# Designing a minibinder against a Streptomyces histidine kinase

Target, a histidine kinase from Streptomyces: MTHTPHPTTLSPQPDPATRLLPSRTDYDVIVLPSGVVRPGHDTVSGEQAHALAEQAQRIEMIHRLGIPTQPTRYFDHLATDMAHRTGFLYGMVNLFLEEQTFIGLHNPPADSGYLTVDRTMNRDHGWCPEVVNRKKALPLHNVHAYHRFSSNYVVDAVGIQSYFGAPLIHDDIAVGTVCVIDPDPRPLDDALRLRDIVLNIRDTAMQAITTRDTCQ

Starting binder: MSEEIKRRRAETMLLHAKNALRLFEEYGGDPDFLNLAEDAAEHLVRLAYLYSEGDEELERAYREFVRVFRERGAVEGLKEFIKGLERILA

This is the structural model for those sequences.
Amino acid sequence: MTHTPHPTTLSPQPDPATRLLPSRTDYDVIVLPSGVVRPGHDTVSGEQAHALAEQAQRIEMIHRLGIPTQPTRYFDHLATDMAHRTGFLYGMVNLFLEEQTFIGLHNPPADSGYLTVDRTMNRDHGWCPEVVNRKKALPLHNVHAYHRFSSNYVVDAVGIQSYFGAPLIHDDIAVGTVCVIDPDPRPLDDALRLRDIVLNIRDTAMQAITTRDTCQ
Amino acid sequence: MSEEIKRRRAETMLLHAKNALRLFEEYGGDPDFLNLAEDAAEHLVRLAYLYSEGDEELERAYREFVRVFRERGAVEGLKEFIKGLERILA
């Protein structure tokens, strides 16, 4: 190629109304095993419609399984056992009804100086909504280690820094969770053990539910 | 972007990148921890998109992160991002 004369400035500017520069988000696509991510795009409306459909299925499954929708001694004991085995201050067996409903609940002692948790919680609070949506256990040894989980109502309201939860699943419908929460973070080296305890409690709860052995 | 905000953003992203990488490398054989690692990496991309706006160095680190992530996967992408952030913080 010979040296060409100095080109005039390329004039790429057509009618401004018909030519748009690519946005930053047009170039930023990544592929994960879970799908394609487009940073900067919002899918809230699609997520909202999906969540409503799943909630209807969830309520129907709760009724079909005959799961108690009020606190029971059995589930309170199970929550207490889970809290004691993990060394966490709080344990829950949680159903996703109109609100999160703790049919099993273990609070720290009244004289401990720690807040007590009520039997209901807004459907969107805490990390259990994530567990029912993903249908997999969520082993948050330190909620501040992960951006997605560090800005949560429960952190601010109760002072919680660790969460281990597992879904109560039947026929691919997550009806709720079993979980523990604590104001202290845990080392990552302990997370497998803690997750396994919570999974064991989850399996015990589901066995009791499916055999109707919950003092119904 | 002020130098103080830039450093705080870089430090935050570096922490999350290292945490995600540790999950992949040390716990990636467990389905629950792999799922958490993949989720952490995805949300880190979203965070980096927001935090890099308005700074040339952060934007270069972000774009290289996304490019390597796309071409070679999450682990290599995270390693590249950590290198870029450490250079910025040096």

Every structure and effect on binding here is a prediction model's guess, presumably a reasonable one, and not a measurement.

## Step 1: V45F+R70M

Q: What happens with a bulkier side chain in the binder's second helix and an uncharged one in its third?

A: Predicted affinity falls. Phe45 keeps valine's contact with target Ile30 but loses Pro39. Met70 only grazes target Val31, giving up arginine's hydrogen bonds to the backbone of target Tyr27 and Val29. The binder shifts, and its His16 loses hold too. Either edit could be responsible, and the starting design remains the current lead.

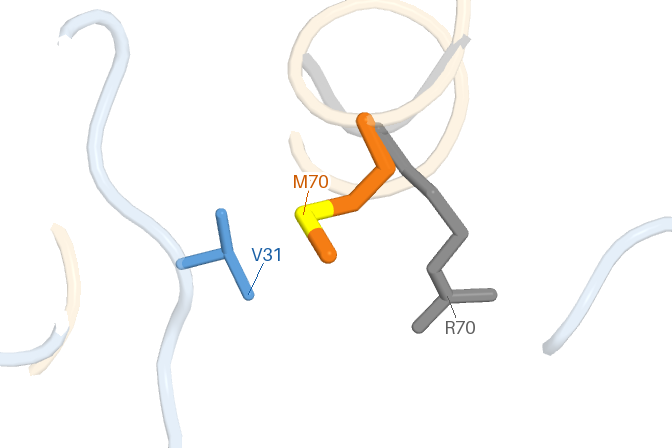
R70M near target Val31, with the old binder laid onto the new pose, the old side chain gray, the new one orange and the target blue. Throughout, dashed lines are the polar contacts of just the one model drawn; the description keeps to bonds found in a majority of the models.

## Step 2: L15N+F33T

Q: How does the binder fare with polar replacements for hydrophobic residues in helices 1 and 2?

A: It is less likely to bind, by the model. Binder Phe33 rests against target Pro139, Ala191, Leu192 and Arg195, whereas threonine reaches only Pro139. Binder Leu15 had just a faint contact with target His144 to lose, so the missing ring is the likelier cause, though the pair cannot prove it.

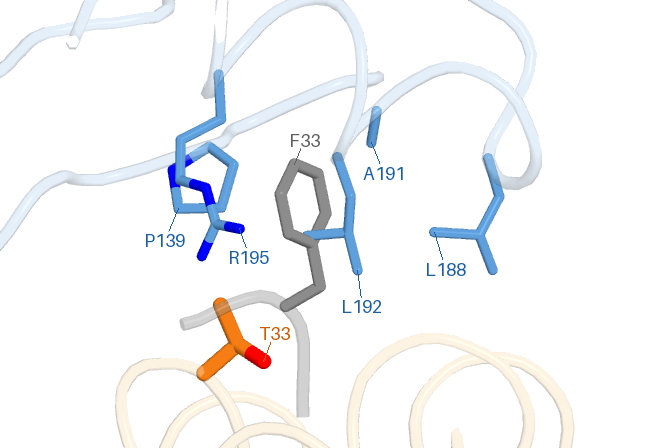
F33T among target Pro139, Leu188, Ala191, Leu192 and Arg195.

## Step 3: N19K+E53M

Q: What about lysine in helix 1, together with methionine in a loop?

A: Predicted affinity falls sharply. Binder Asn19 hydrogen-bonds to the backbone of target Ala145, but the longer lysine finds no stable partner, and nearby binder His16 loses its contacts as the pose moves. Met53 gives up only a glancing touch on target Arg24. This suggests, without isolating it, that a short amide suits position 19.

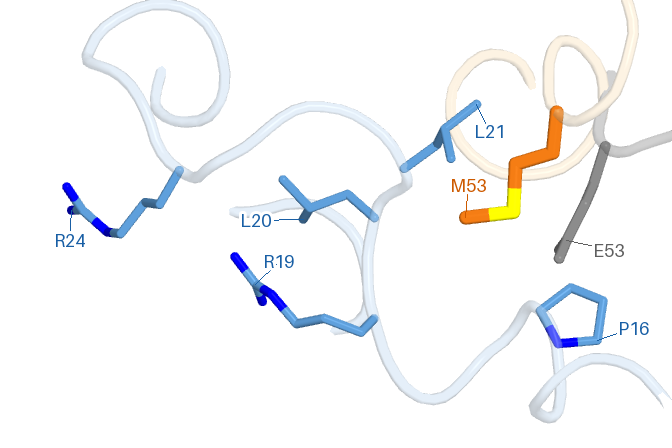
E53M with target Arg19, Leu20, Leu21 and Arg24.

## Step 4: H43F+F69R

Q: Suppose helix 2 gains a phenylalanine while helix 3 trades one for arginine?

A: The model finds binding far less likely. Binder His43 hydrogen-bonds to target Arg148, while Phe43 lies against target His147 instead. Arg69 loses the old ring's contacts with target Ile30 and Leu32, greasy partners that offer little to a charge. Binder His16 and Asn19 also lose their hydrogen bonds. This step alone cannot divide the blame.

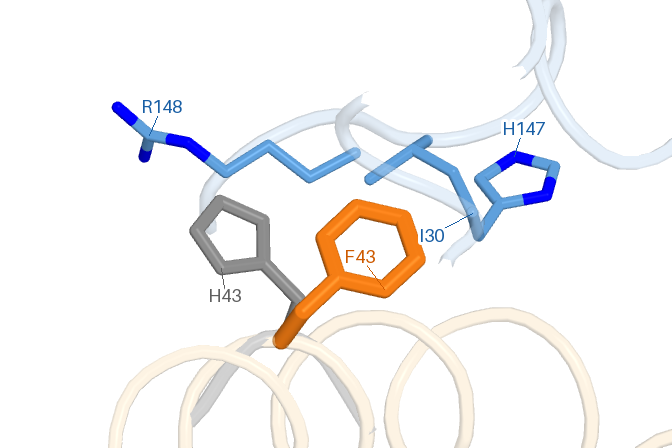
H43F with target Ile30, His147 and Arg148, the old binder overlaid on the new pose.

## Step 5: F33R

Q: Can arginine stand in for the phenylalanine near the start of helix 2?

A: No, predicted affinity falls steeply, and the model cannot place the binder with confidence. Phe33 fills a largely nonpolar patch formed by target Pro139, Ala191 and Leu192, beside Arg195. Arginine would presumably bury a positive charge next to another one. Together with step 2, this argues for a large hydrophobic side chain here.

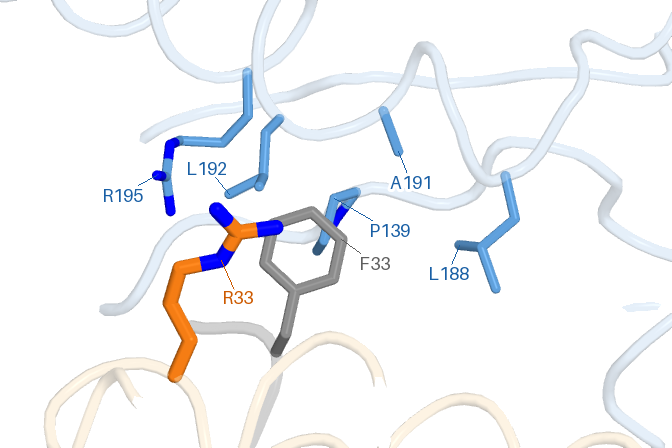
F33R laid onto the earlier design's pose, among target Pro139, Ala191, Leu192 and Arg195.

## Step 6: L50E+F69Y

Q: What follows from an acid in helix 2 and an added hydroxyl in helix 3?

A: Predicted affinity rises, and both edits enter the current lead. The contacts do not explain why. Binder position 50 has no lasting target partner before or after, and Tyr69 keeps target Leu32 while losing Ile30. The shifted pose even drops contacts elsewhere, including the hydrogen bond from binder Tyr62 to target Asp28.

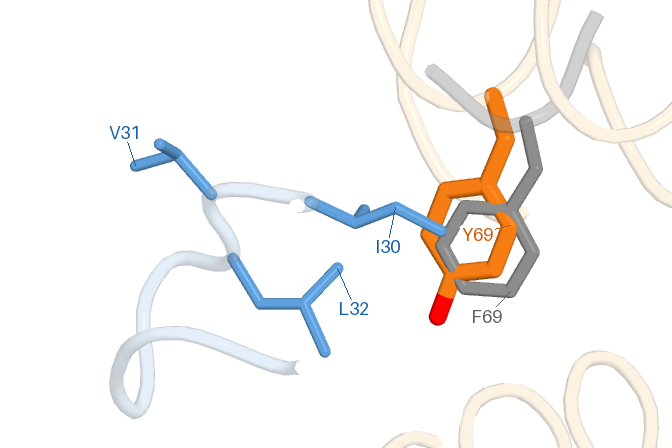
F69Y beside target Ile30, Val31 and Leu32.

## Step 7: D30T

Q: Does it matter if the aspartate in the loop between helices 1 and 2 becomes threonine?

A: Yes, the design is much less likely to bind, by the model. Binder Asp30 forms a salt bridge with target Arg195, whereas neutral threonine merely brushes that arginine and Leu192. As the edit comes alone, the lost charge pair is the natural explanation.

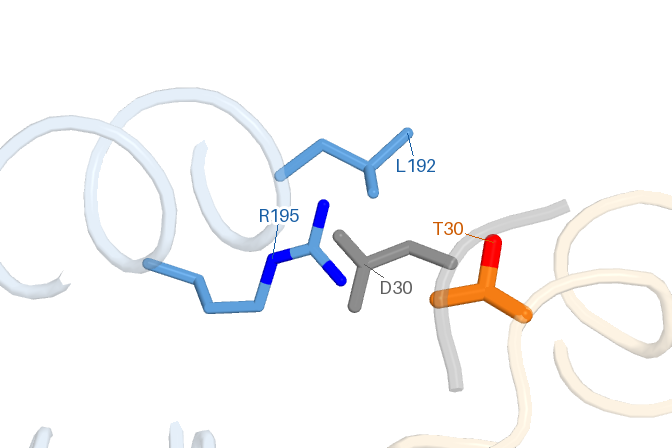
D30T next to target Leu192 and Arg195.

## Step 8: R22I

Q: What does isoleucine do in place of an arginine in helix 1?

A: Predicted affinity falls. Binder Arg22 does two jobs, lying against target Leu188 and pairing with the charge of Asp189. Isoleucine cannot make the salt bridge and hardly reaches the leucine, so both length and charge probably count.

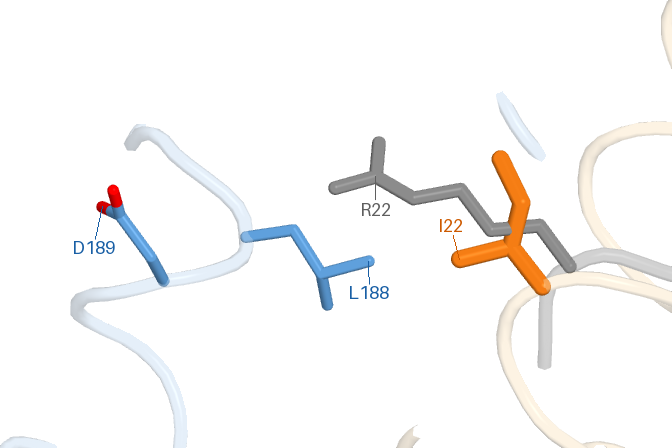
R22I with target Leu188 and Asp189.

## Step 9: E42R+Y62F

Q: And if a charge is reversed in helix 2 while a hydroxyl is removed in helix 3?

A: Binding is less likely, according to the model. Binder residue 42 touches target Leu32 with either charge, and Phe62 skims target Arg24 where tyrosine had no settled contact. The pose moves, but these contacts offer no clear reason for the decline.

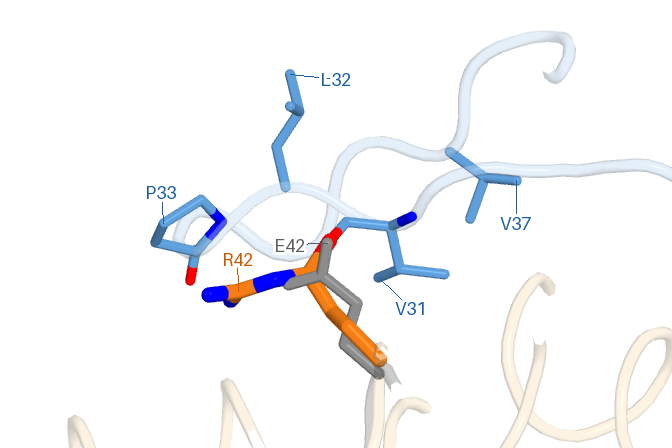
E42R near target Val31, Leu32, Pro33 and Val37.

## Step 10: N35D+R46I

Q: Both edits make helix 2 more negative, so which way does the prediction go?

A: Predicted affinity rises, and both carry forward. Binder Asn35 already touches target Lys136, and aspartate adds a salt bridge with almost the same shape. Ile46 drops arginine's marginal contact with target Val37. In the adjusted pose, binder His16 hydrogen-bonds to the backbone of target His144, and binder Asn19 to target His141 and Tyr146. The salt bridge is a plausible contributor, but neither edit is tested alone.

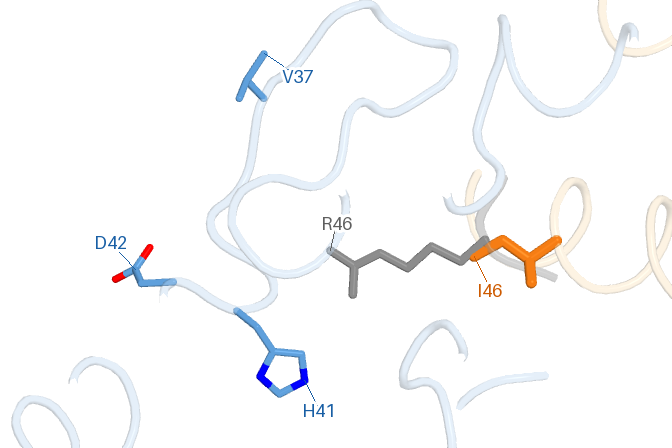
R46I with target Val37, His41 and Asp42.

## Step 11: H16Q

Q: How does glutamine compare with histidine in helix 1?

A: It makes binding more likely, by the model, and joins the current lead. Gln16 keeps the hydrogen bond to the backbone of target His144 and the packing against Ala145, Tyr146 and His147. It also adds a hydrogen bond to the backbone of target His147. A flexible amide, able to both donate and accept, seems to fit this stretch of backbone better than a rigid ring.

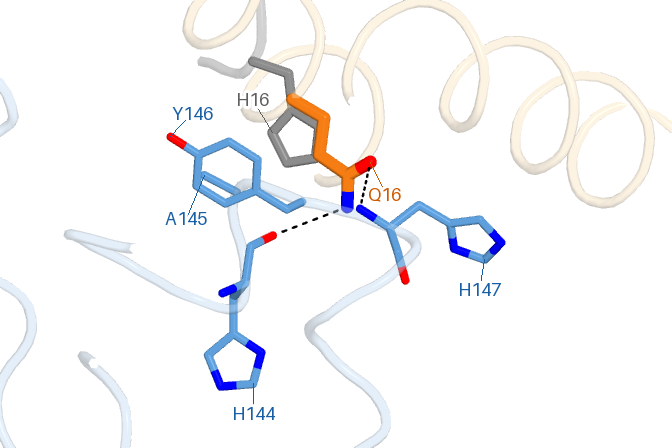
H16Q alongside target His144, Ala145, Tyr146 and His147.

## Step 12: D35N+L36I

Q: What if position 35 returns to asparagine and its neighbour in helix 2 becomes isoleucine?

A: Predicted affinity falls. Asn35 still touches target Lys136 and gains a hydrogen bond to Arg134, but the salt bridge is gone. Ile36 keeps target Leu140 and Tyr146 while exchanging Pro139 for Phe149. A cost for losing the charge would agree with step 10, although the altered packing may matter too.

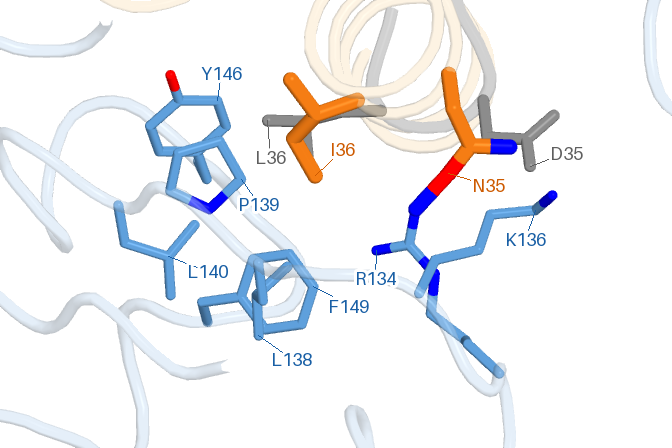
D35N+L36I with target Arg134, Lys136, Pro139, Leu140, Tyr146 and Phe149.

## Step 13: Y49T

Q: What comes of shrinking a tyrosine late in helix 2 to threonine?

A: Predicted affinity is about the same, and the current lead stands. Binder Tyr49 touches target Arg24, Thr25, Pro39 and Gly40 in the starting design, but by now it has no consistent partner. Neither does threonine, so there appears to be little to lose.

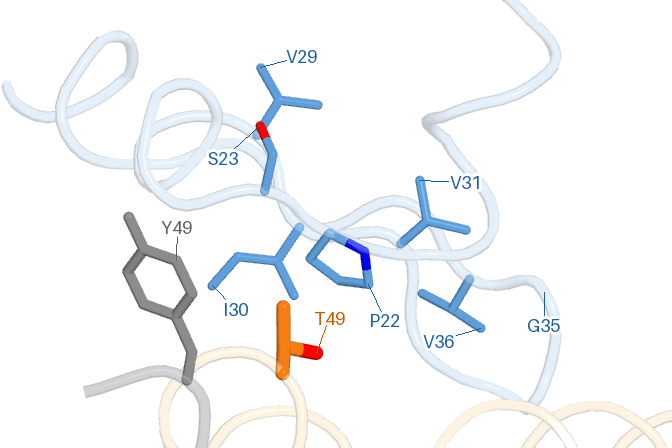
Y49T with target residues including Pro22, Ser23, Val29 and Ile30.

## Step 14: R22V+D39F

Q: How do hydrophobic replacements for charged residues in helices 1 and 2 perform?

A: The model rates this design less likely to bind. Val22 holds on to target Leu188 but forfeits the salt bridge to Asp189, echoing step 8. Binder Asp39 pairs with target Arg134 and Arg148, while phenylalanine simply lies against them and Phe149. Packing apparently does not repay the lost charge pairs, though each edit's share is unknown.

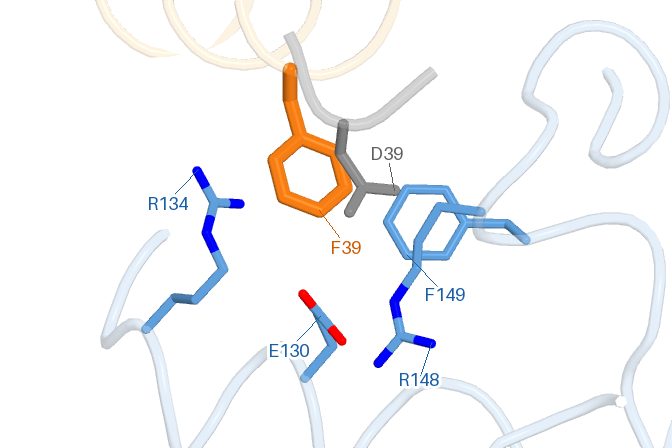
D39F among target Glu130, Arg134, Arg148 and Phe149.

## Step 15: Y49M

Q: Does a long, flexible methionine at position 49 change anything?

A: Binding is about as likely as before, by the model, so tyrosine stays. Methionine also finds no lasting target contact. Binder Ile46 now meets target Ile30, without evident benefit. With three quite different side chains faring alike, position 49 looks tolerant.

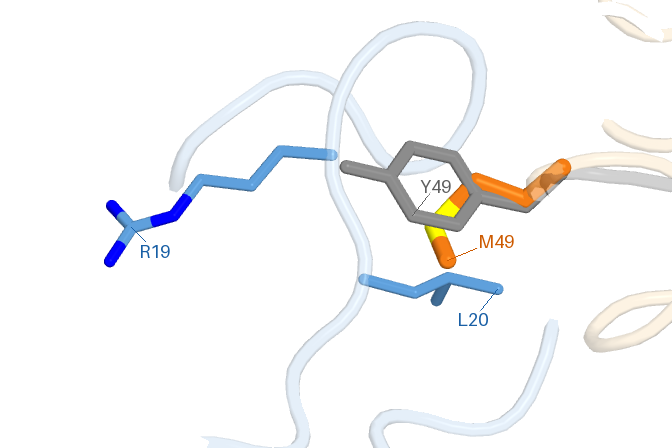
Y49M with target Arg19 and Leu20, the old binder superimposed on the new pose.

## Step 16: L23Y

Q: What happens when a leucine in helix 1 becomes tyrosine?

A: Predicted affinity falls a long way. Binder Leu23 nestles against target Tyr146 and Leu188. Tyrosine keeps both, reaches target His141, and hydrogen-bonds to Tyr146 and the backbone of Pro139. However, binder Asn19 loses its own hydrogen bonds to target His141 and Tyr146. The larger ring probably crowds out its neighbour, a reminder that one residue can gain contacts at the interface's expense.

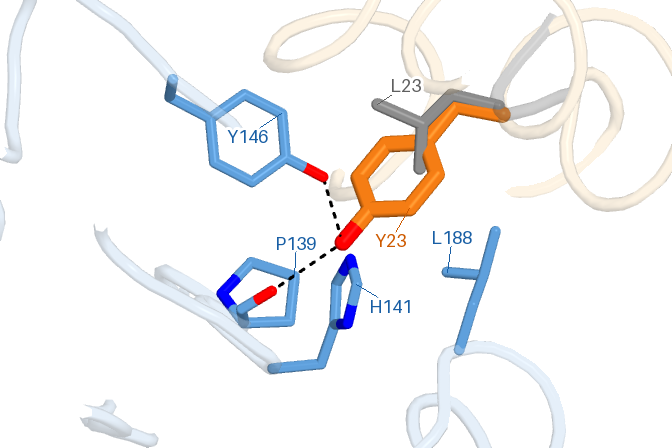
L23Y with target Pro139, His141, Tyr146 and Leu188, the old binder laid onto the new pose.

## Step 17: H43F

Q: What does the helix 2 edit from step 4 do by itself?

A: Predicted affinity holds roughly steady, and the current lead keeps histidine. Either ring rests against target His147 and Arg148, and this time histidine has no hydrogen bond to lose. That points toward F69R as the problem in step 4, though the binder and its pose have since changed.

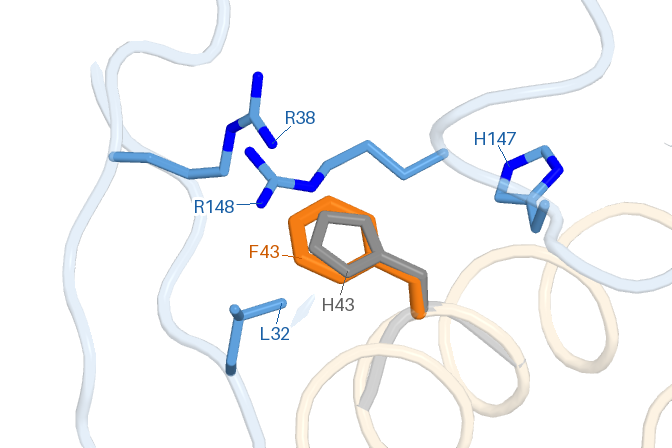
H43F with target Leu32, Arg38, His147 and Arg148, the old binder overlaid on the new pose.

## The design with H16Q+N35D+R46I+L50E+F69Y

The best design of the series comes from step 11. By the model, it is far more likely to bind than the start, and its interface is confidently predicted.

Its sequence: MSEEIKRRRAETMLLQAKNALRLFEEYGGDPDFLDLAEDAAEHLVILAYEYSEGDEELERAYREFVRVYRERGAVEGLKEFIKGLERILA

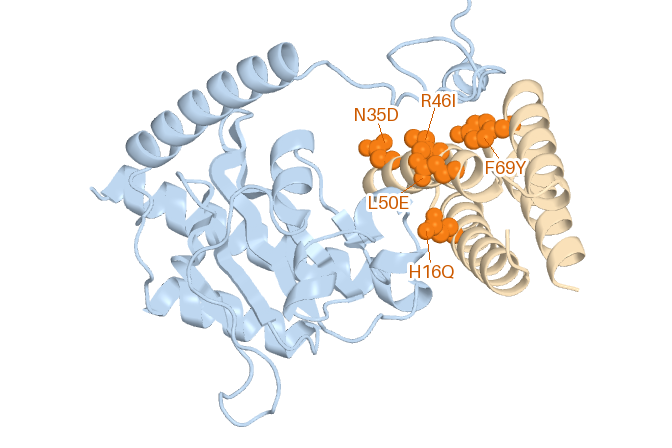
The whole final complex, with the target pale blue, the binder pale orange and the side chains that differ from the start as orange spheres.

What does this target want from a binder? The predictions favor an interface carried by helices 1 and 2 and the loop between them. At its hydrophobic centre, binder Phe33 meets target Pro139, Ala191 and Leu192, while binder Leu23 and Leu36 both lie against target Tyr146. Beside it, amides suit binder positions 16 and 19, with glutamine bonding to the backbone of target His144 and His147, and asparagine to target His141 and Tyr146.

Around this centre, the predictions favor complementary charges. Binder Asp30 and Asp32 pair with target Arg195, binder Asp35 with target Lys136, binder Asp39 with target Arg134 and Arg148, and binder Arg22 with target Asp189. Binder position 43 accepts either ring tried, and 49 is permissive. Binder Ile46, Glu50 and Tyr69 come from favorable pairs of edits but have no clear role at the final interface.

The predictions argue against a small or charged residue at 33, a bulky ring at 23, probably lysine at 19, and trading salt bridges for neutral contacts.